Engineer: The nanobody covers a patch of strands, loops and helices on the molybdopterin synthase catalytic subunit from Planctomycetota, where two tryptophans and a tyrosine lie among histidines and charged residues.

Target: MTTSAQQNNDCFIETALHEGPVSISPLGWPADCGAECIFLGRTRLESHPKRGLLQRIIYHTYHEMAETKLNEIAIAASQKFPIRAIRIIHAHGPVPPSHASVLIQTATPHRSESFAATKFVIDTLKHAVPIWKQEIWADNSSTWVKGCIAHDLDEHGQSQDPNHDPDQHRHHTPPLDLPYNP

Starting binder: QVQLQESGGGLVQAGGSLRLSCATSTHLSDDYVVAWFRQAPGKEREFVAVLLLAIDSADYANSVKNRFTISRDNAKNTVYLQMNSLKPEDTAVYYCAAMTLEKPKFSRKSFDNWGQGTQVTVSS

Computed backbone of the complex, before any changes:
């Protein structure tokens, strides 16, 4: 139901919704490409002063519309950039901290095109795909957040509770070298 | 089992406005999703708008974005579809549907409660 082989510009296009965290897999590599850009959107580790640590985000998707929008974004990117292969995979269901909810891979002849194409895709994704995020906290409470990346608009220096978060320009606890142990 | 009843359809000139209502038989808890679909003659039923009641988060089909607004009034157990700048291609039977949000991946088939529909006709 999710496979969409596209005829545009001799470009391989794969878009999908995936249950649970997404991960990188190799593209069938087009011989005329010298660059691949890979983007992973990962869930940040967060703590809430009253609810505890973020345990997971559950991504709720309206299936038909999300599939259509992912495919439309891939087609638009292939028309705008010299992409030879593009993959866009978004998670549905639970994604724990440090795991990825979105994968974008682009293959282009030269590196500047891969960077530009990948940026176009992620910027378009954050406004176009109808996904609701349900944050599940350690106390088993949940909070809802609009859109798959709507948090980026609310992350302009703001926390979930500005009165409780003394580090308002950061949303994470600081232990950057702590390995995530699933 | 929740029952739904649409109202507010009718004939309107292009460029005009209508507000559809979807009355629910009981108060819907915040874990509900309510949606509007429409079906033109000879076509499949298509998505129009959806509302997650927990946060009043709405999404729309591209064809109606910026013209239609889904909203609710909890005191009246009613979900609305405000339709502005109507076009002849908006002519259809409009259906209200509801579901509880149980699975993270859902579709039109996930909606297990449907109204009977209300006709909207937009004349040129």
């Amino acid at each position: 139901m999710t496979t969409s082989a596209q005829q545009n510009n001799d470009c391989f296009i794969e878009t999908a919704l995936h249950e649970g965290p997404v991960s990188i897999s190799p593209l069938g590599w087009p011989a005329d490409c010298g660059a691949e850009c890979i983007f992973l959107g990962r869930t940040r580790l967060e703590s809430h002063p009253k609810r505890g640590l973020l345990q997971r985000i559950i991504y709720h998707t309206y299936h038909e519309m999300a599939e259509t929008k992912l495919n439309e974004i891939a087609i638009a990117a292939s028309q705008k950039f010299p992409i030879r292969a593009i993959r866009i995979i978004h998670a549905h269901g639970p994604v724990p901290p440090s795991h990825a909810s979105v994968l974008i891979q682009t293959a282009t002849p030269h590196r500047s095109e891969s960077f530009a194409a990948t940026k176009f895709v992620i910027d378009t994704l954050k406004h176009a795909v109808p996904i609701w995020k349900q944050e599940i906290w350690a106390d088993n409470s949940s909070t809802w957040v609009k859109g798959c990346i709507a948090h980026d608009l609310d992350e302009h220096g703001q926390s979930q509770d500005p009165n409780h978060d003394p580090d308002q320009h950061r949303h994470h606890t600081p232990p950057l070298d702590l390995p995530y142990n699933p | 089992q929740v029952q739904l009843q649409e109202s507010g359809g009718g004939l309107v000139q292009a460029g005009g406005s209508l507000r559809l209502s979807c009355a629910t038989s009981t108060h819907l808890s915040d874990d509900y999703v309510v949606a509007w679909f429409r079906q033109a003659p000879g076509k499949e039923r298509e998505f129009v708008a959806v509302l997650l009641l927990a946060i009043d988060s709405a999404d729309y089909a591209n064809s109606v974005k910026n013209r239609f607004t889904i909203s609710r009034d909890n005191a009246k157990n009613t979900v609305y579809l405000q339709m502005n700048s109507l076009k002849p291609e908006d002519t259809a039977v409009y259906y209200c549907a509801a579901m509880t949000l149980e699975k993270p991946k859902f579709s039109r088939k996930s909606f297990d409660n449907w109204g009977q529909g209300t006709q909207v006709t937009v004349s040129s």

How do they meet?

Analyst: The binder's CDR2 lies over target W132 and W144, while CDR3 pairs its backbone with target T61 and H63. Numbering is sequential along each chain, not by an antibody scheme. All structures and binding outcomes here are computed rather than measured.

Engineer: With the starting design as the reference, is L101I with F106G a gain, a loss or neutral for binding?

Analyst: A large predicted loss, with no reliable binding pose. In the reference CDR3, L101 rests against target H60, W132 and W144. F106 contacts target T61, Y62 and W132, and forms backbone hydrogen bonds with T61 and H63. Glycine removes the ring and may loosen that backbone, but neither change is isolated.

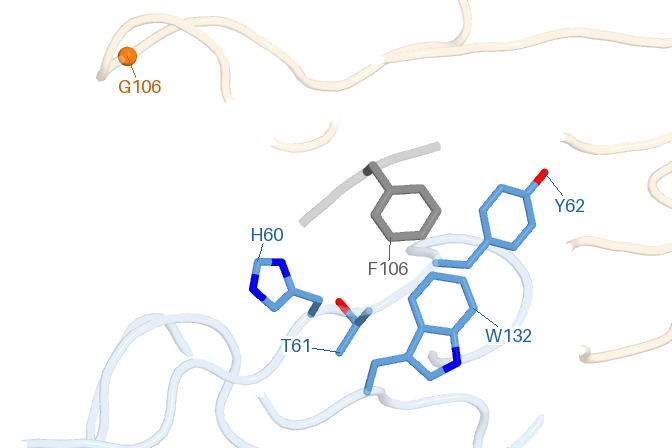
F106G overlaid on the reference pose, with the old residue gray, the new one orange, and target H60, T61, Y62 and W132 blue. In every panel, a dashed line is a polar contact in that particular model; only those that persist from model to model count as bonds in the text.

Engineer: Before I order S107R, does it hurt binding?

Analyst: Yes, predicted binding suffers badly. CDR3's S107 only grazes target Y62 and E64, yet the arginine candidate has no dependable pose. Although the nearby glutamate offers an opposite charge, there may be no room for a long side chain.

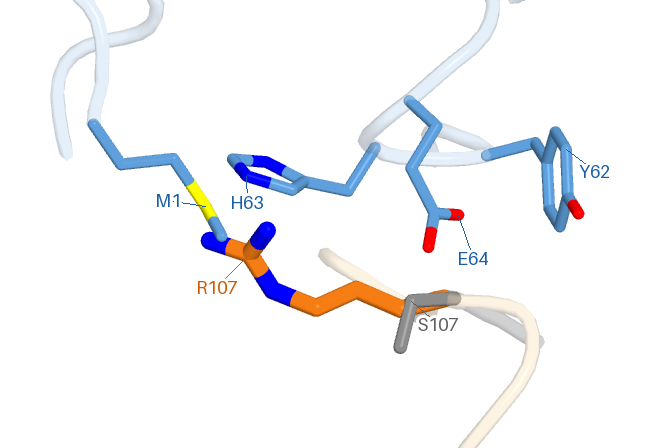
S107R overlaid on the reference pose, with target M1, Y62, H63 and E64.

Engineer: Is L52Y likely to make the binder stickier?

Analyst: No, predicted binding is about the same, so the reference stays. CDR2's L52 nestles against target W132 and W144, whereas the tyrosine meets target A128 and I149 in a different pose. The tie therefore doesn't show that tyrosine fits the leucine's spot.

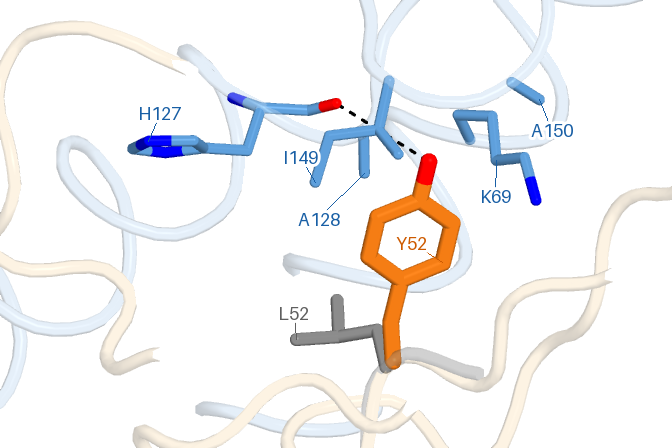
L52Y with the old binder overlaid on the new pose, near target K69, H127, A128 and I149.

Engineer: Does L52I with S107Y make this a weaker binder?

Analyst: Yes, far weaker in the prediction, with no settled pose. Isoleucine branches closer to the backbone beside the target tryptophans, and tyrosine adds bulk near target Y62 and E64. Given S107R, crowding is plausible, though either change could contribute.

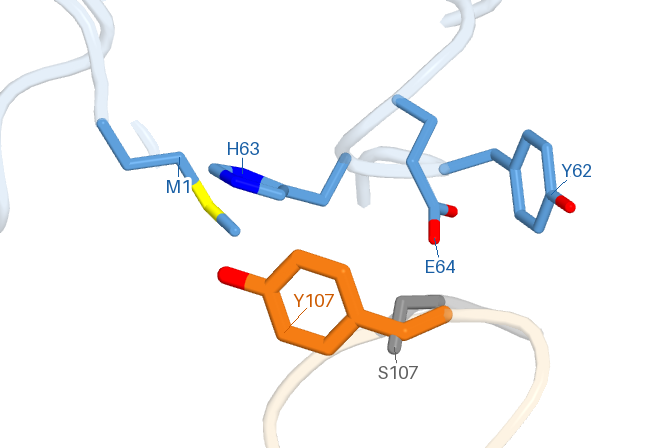
S107Y overlaid on the reference pose, with target M1, Y62, H63 and E64.

Engineer: How would you label L52T, F106D and R108L together: gain, loss or neutral?

Analyst: A large computed loss, and the new contacts are uncertain. Two hydrophobic residues that touch target W132 become polar or charged, which probably suits the indole ring poorly. CDR3's R108 only brushes target Y62 and E64, and its share is unknown.

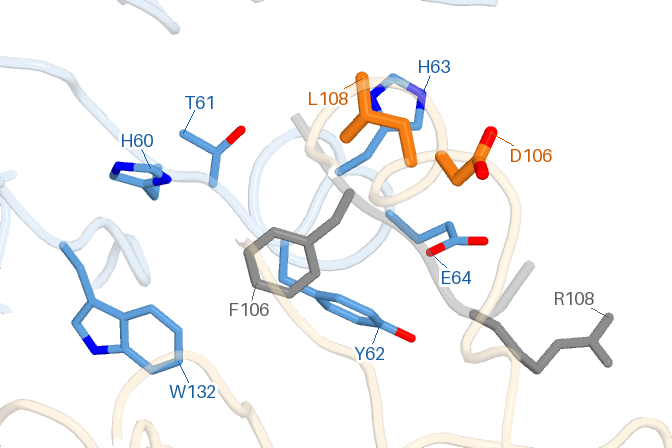
R108L and F106D overlaid on the reference pose, with target H60 through E64 and W132.

Engineer: Before L52F with L101E goes on the order sheet, does binding suffer?

Analyst: Yes, it is predicted to suffer greatly, and no clear pose emerges. Both binder leucines touch target W132 and W144. Burying glutamate there could be costly, and phenylalanine may be too large, but the effects can't be separated.

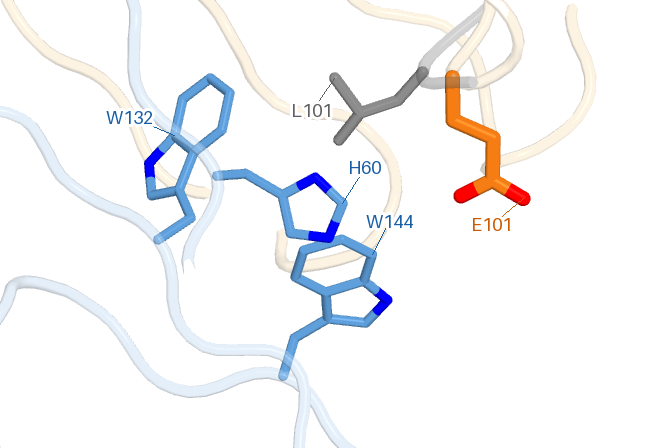
L101E overlaid on the reference pose, with target H60, W132 and W144.

Engineer: Would P104A make it stickier?

Analyst: No, it is expected to be much less sticky. This CDR3 proline fits against target I58, H60 and G93 and makes a backbone hydrogen bond with target T61. Alanine yields no trustworthy pose, suggesting that the ring supplies packing or holds the loop in shape.

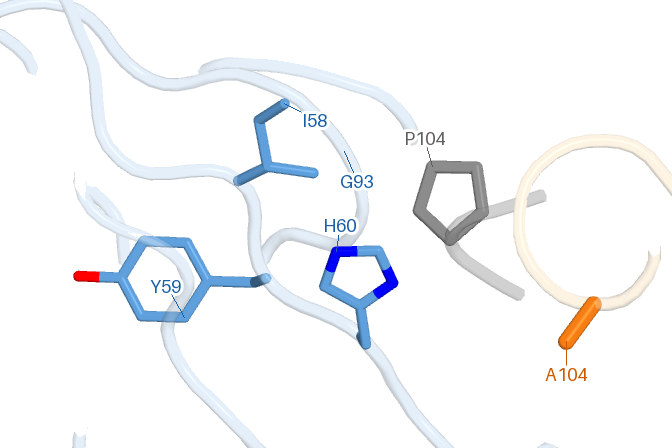
P104A overlaid on the reference pose, with target I58, Y59, H60 and G93.

Engineer: Do V33D, S57Y and D59A together weaken binding?

Analyst: Yes, modelled binding is far weaker, with the pose unresolved. In the reference, CDR1's V33 touches target W132, CDR2's S57 hydrogen-bonds to it, and D59 lies against target M65 and P130. Adding charge and bulk around that tryptophan while trimming a neighbour may spoil the fit.

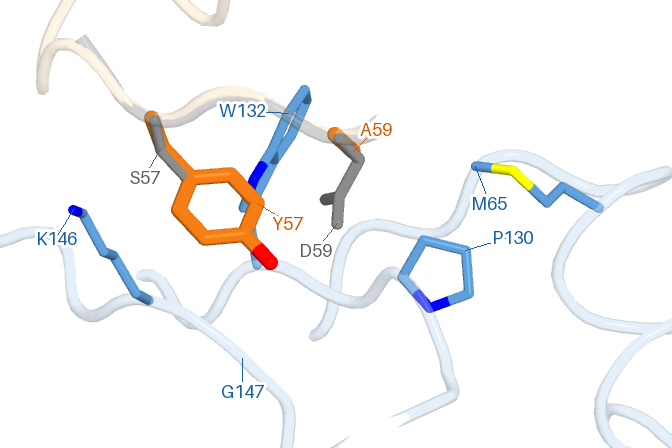
S57Y and D59A overlaid on the reference pose, with target M65, P130, W132 and K146.

Engineer: Gain, loss or neutral for K105R with R108L?

Analyst: A large predicted loss, without a reliable pose. CDR3's K105 lies along target H63 and H92, and arginine keeps its charge. R108L puts a hydrophobic group near target E64, which looks less suitable, though the contacts don't establish the cause.

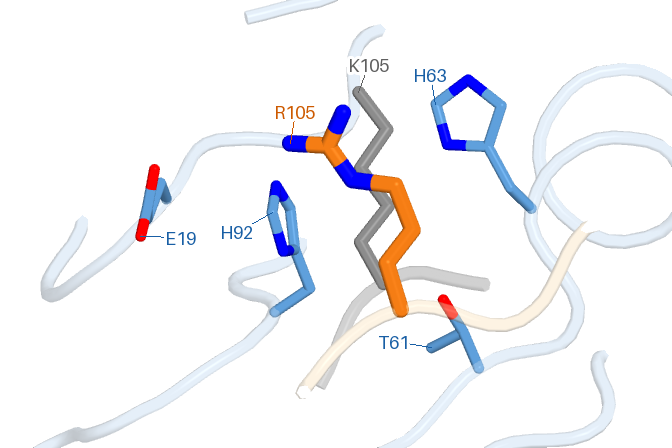
K105R with target E19, T61, H63 and H92.

Engineer: If I order V34M, P104A and K109S together, does that hurt binding?

Analyst: Yes, predicted binding falls sharply, and the binder has no firm placement. Neither CDR1's V34 nor CDR3's K109 touches the target consistently. Losing the proline could be enough, since P104A alone fares similarly.

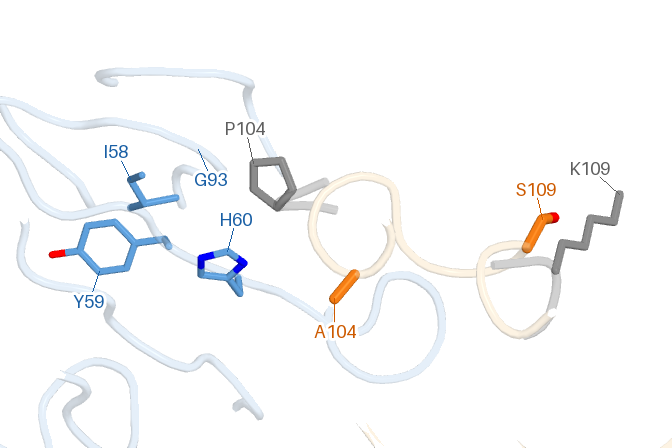
P104A and K109S overlaid on the reference pose, with target I58, Y59, H60 and G93.

Engineer: Is S107M likely to be stickier?

Analyst: No, it is predicted to be far less sticky, with no convincing pose. Methionine is uncharged, so arginine's charge is unlikely to be the whole problem here. Every replacement tried beside target Y62 and E64 is larger than this serine, which suggests limited space.

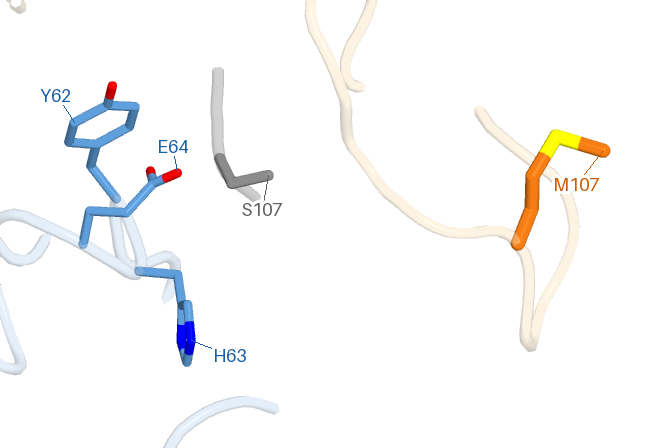
S107M overlaid on the reference pose, with target Y62, H63 and E64.

Engineer: Is the candidate with L52Y, D59T and S107Y a weaker binder?

Analyst: Yes, much weaker as modelled, and its pose is uncertain. L52Y alone is neutral, so suspicion falls on the bulk at binder position 107, or on threonine altering the fit against target M65 and P130.

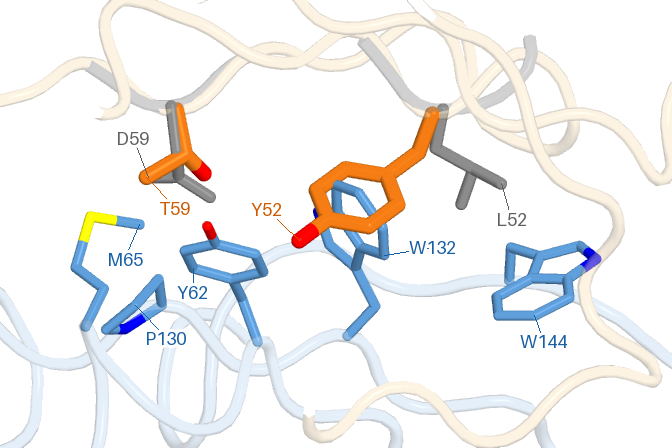
L52Y and D59T overlaid on the reference pose, with target Y62, M65, P130, W132 and W144.

Engineer: Label I55P as a gain, a loss or neutral.

Analyst: A large predicted gain, and it becomes the reference. This CDR2 position touches target W144 both before and after. Around target W132, binder D59 gains packing while V33 and S57 lose theirs. Proline restricts the backbone and may favor a loop shape that fits better, though the contacts alone don't explain so large a gain.

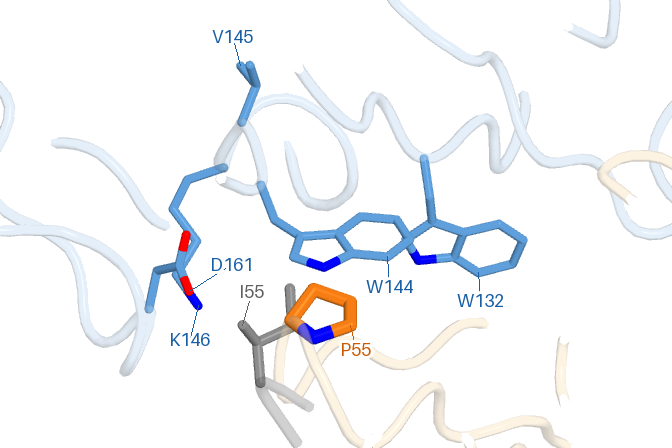
I55P with target W132, W144, V145 and K146.

Engineer: Before I order D59N with K105R on that reference, does the pair hurt binding?

Analyst: No, it is predicted to help, and both changes carry forward. Binder D59 has a salt bridge to target K69. Asparagine trades that for hydrogen bonds to K69 and the target's A128 backbone, still touching P130 and W132 but no longer M65. Unlike aspartate, its amide can donate a hydrogen bond as well as accept one.

Binder R105 keeps the packing against target H63 and H92 and adds a hydrogen bond to H63. Either change could drive the gain. The result also points toward R108L in the earlier pair, although the background differs.

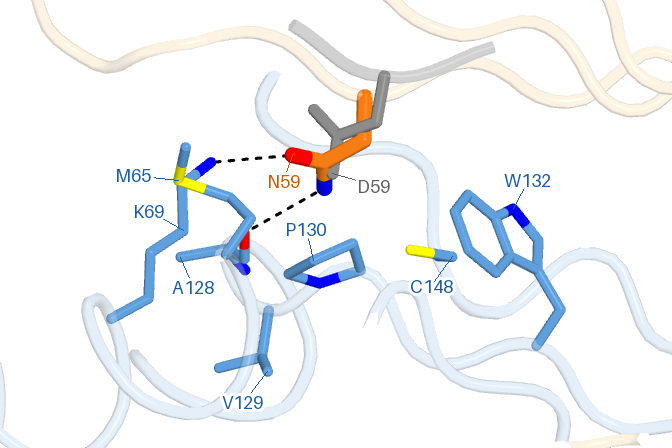
D59N with target M65, K69, A128, P130 and W132.

Engineer: Are S57N, R108S and S110D together likely to make it stickier?

Analyst: Yes, it is expected to be stickier, and this candidate becomes the reference. Binder N57 retains serine's hydrogen bond to target W132 and adds packing against it. S108 keeps a backbone hydrogen bond to target E64 and adds hydrogen bonds to Y62 and E64, which a leucine side chain could not supply. CDR3 position 110 has no lasting target contact either way. The added contacts plausibly help, but no single change can take the credit.

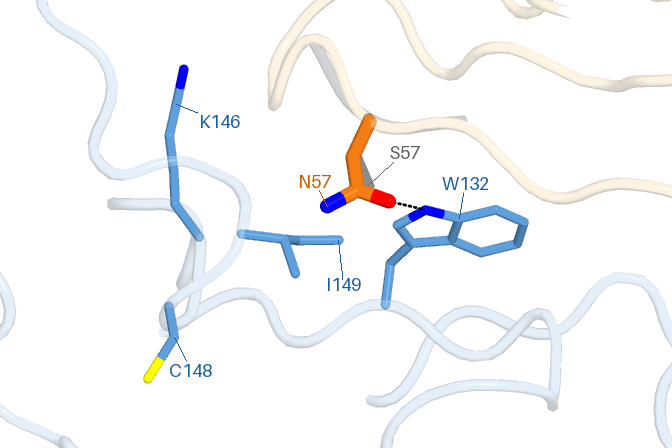
S57N with target W132, K146, C148 and I149.

Engineer: Do L101D, P104T and R105Q together make it a weaker binder?

Analyst: Yes, predicted binding is far weaker, so the reference stays. Binder D101 hydrogen-bonds to target H60 but loses leucine's packing against H60 and W144. T104 keeps the backbone bond to target T61 and adds bonds to H92 and the G93 backbone, while losing contact with H60. Q105 preserves arginine's contacts.

Elsewhere, binder N59 loses its bond to target A128, and binder S108 its bond to target Y62. The new polar contacts apparently don't make up for the lost packing and loop rigidity.

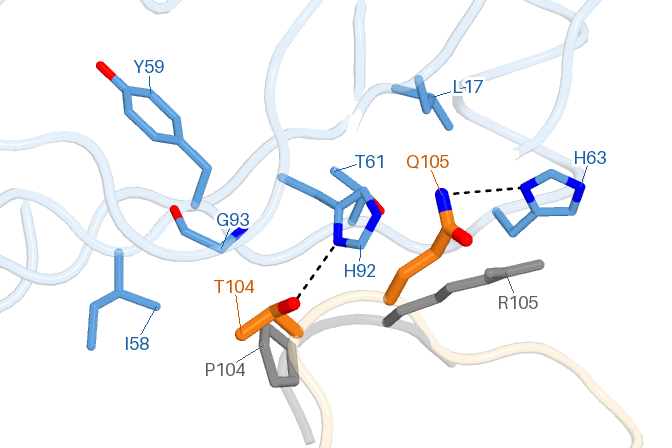
P104T and R105Q with target I58, T61, H63, H92 and G93.

Engineer: Which design comes out best overall?

Analyst: The one carrying I55P, S57N, D59N, K105R, R108S and S110D. It has a confidently modelled interface and is predicted to bind far better than the start.

Final binder: QVQLQESGGGLVQAGGSLRLSCATSTHLSDDYVVAWFRQAPGKEREFVAVLLLAPDNANYANSVKNRFTISRDNAKNTVYLQMNSLKPEDTAVYYCAAMTLEKPRFSSKDFDNWGQGTQVTVSS

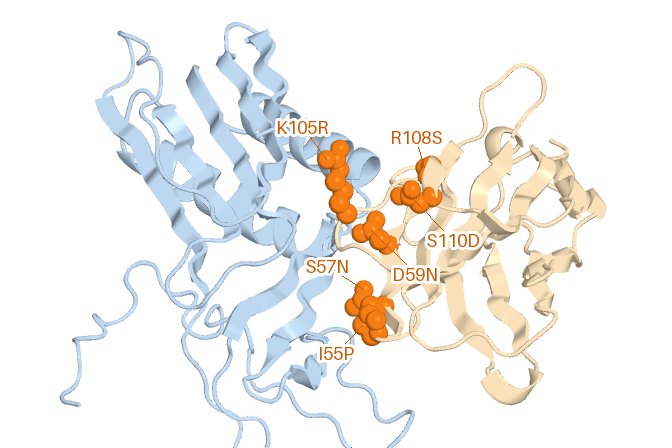
The final complex, with the target pale blue, the binder pale orange, and side chains that differ from the start as orange spheres.

Engineer: What does this target want from a binder?

Analyst: The predictions favor hydrophobic cover for target Y62, W132 and W144, supplied by binder F47, V50, L52, A54, L101 and F106. They favor proline at binder positions 55 and 104, each supported by a single change, with P104 and F106 pairing with the target backbone.

Around that core, on the evidence of combined changes, they favor hydrogen-bonding side chains: asparagine at binder 57 and 59, arginine at 105 and serine at 108. They disfavor bulk at binder 107, even though its serine hardly touches the target, and any tested replacement of P104. Combinations that put an acid at 101, remove the ring at 106 or place leucine at 108 also fare poorly.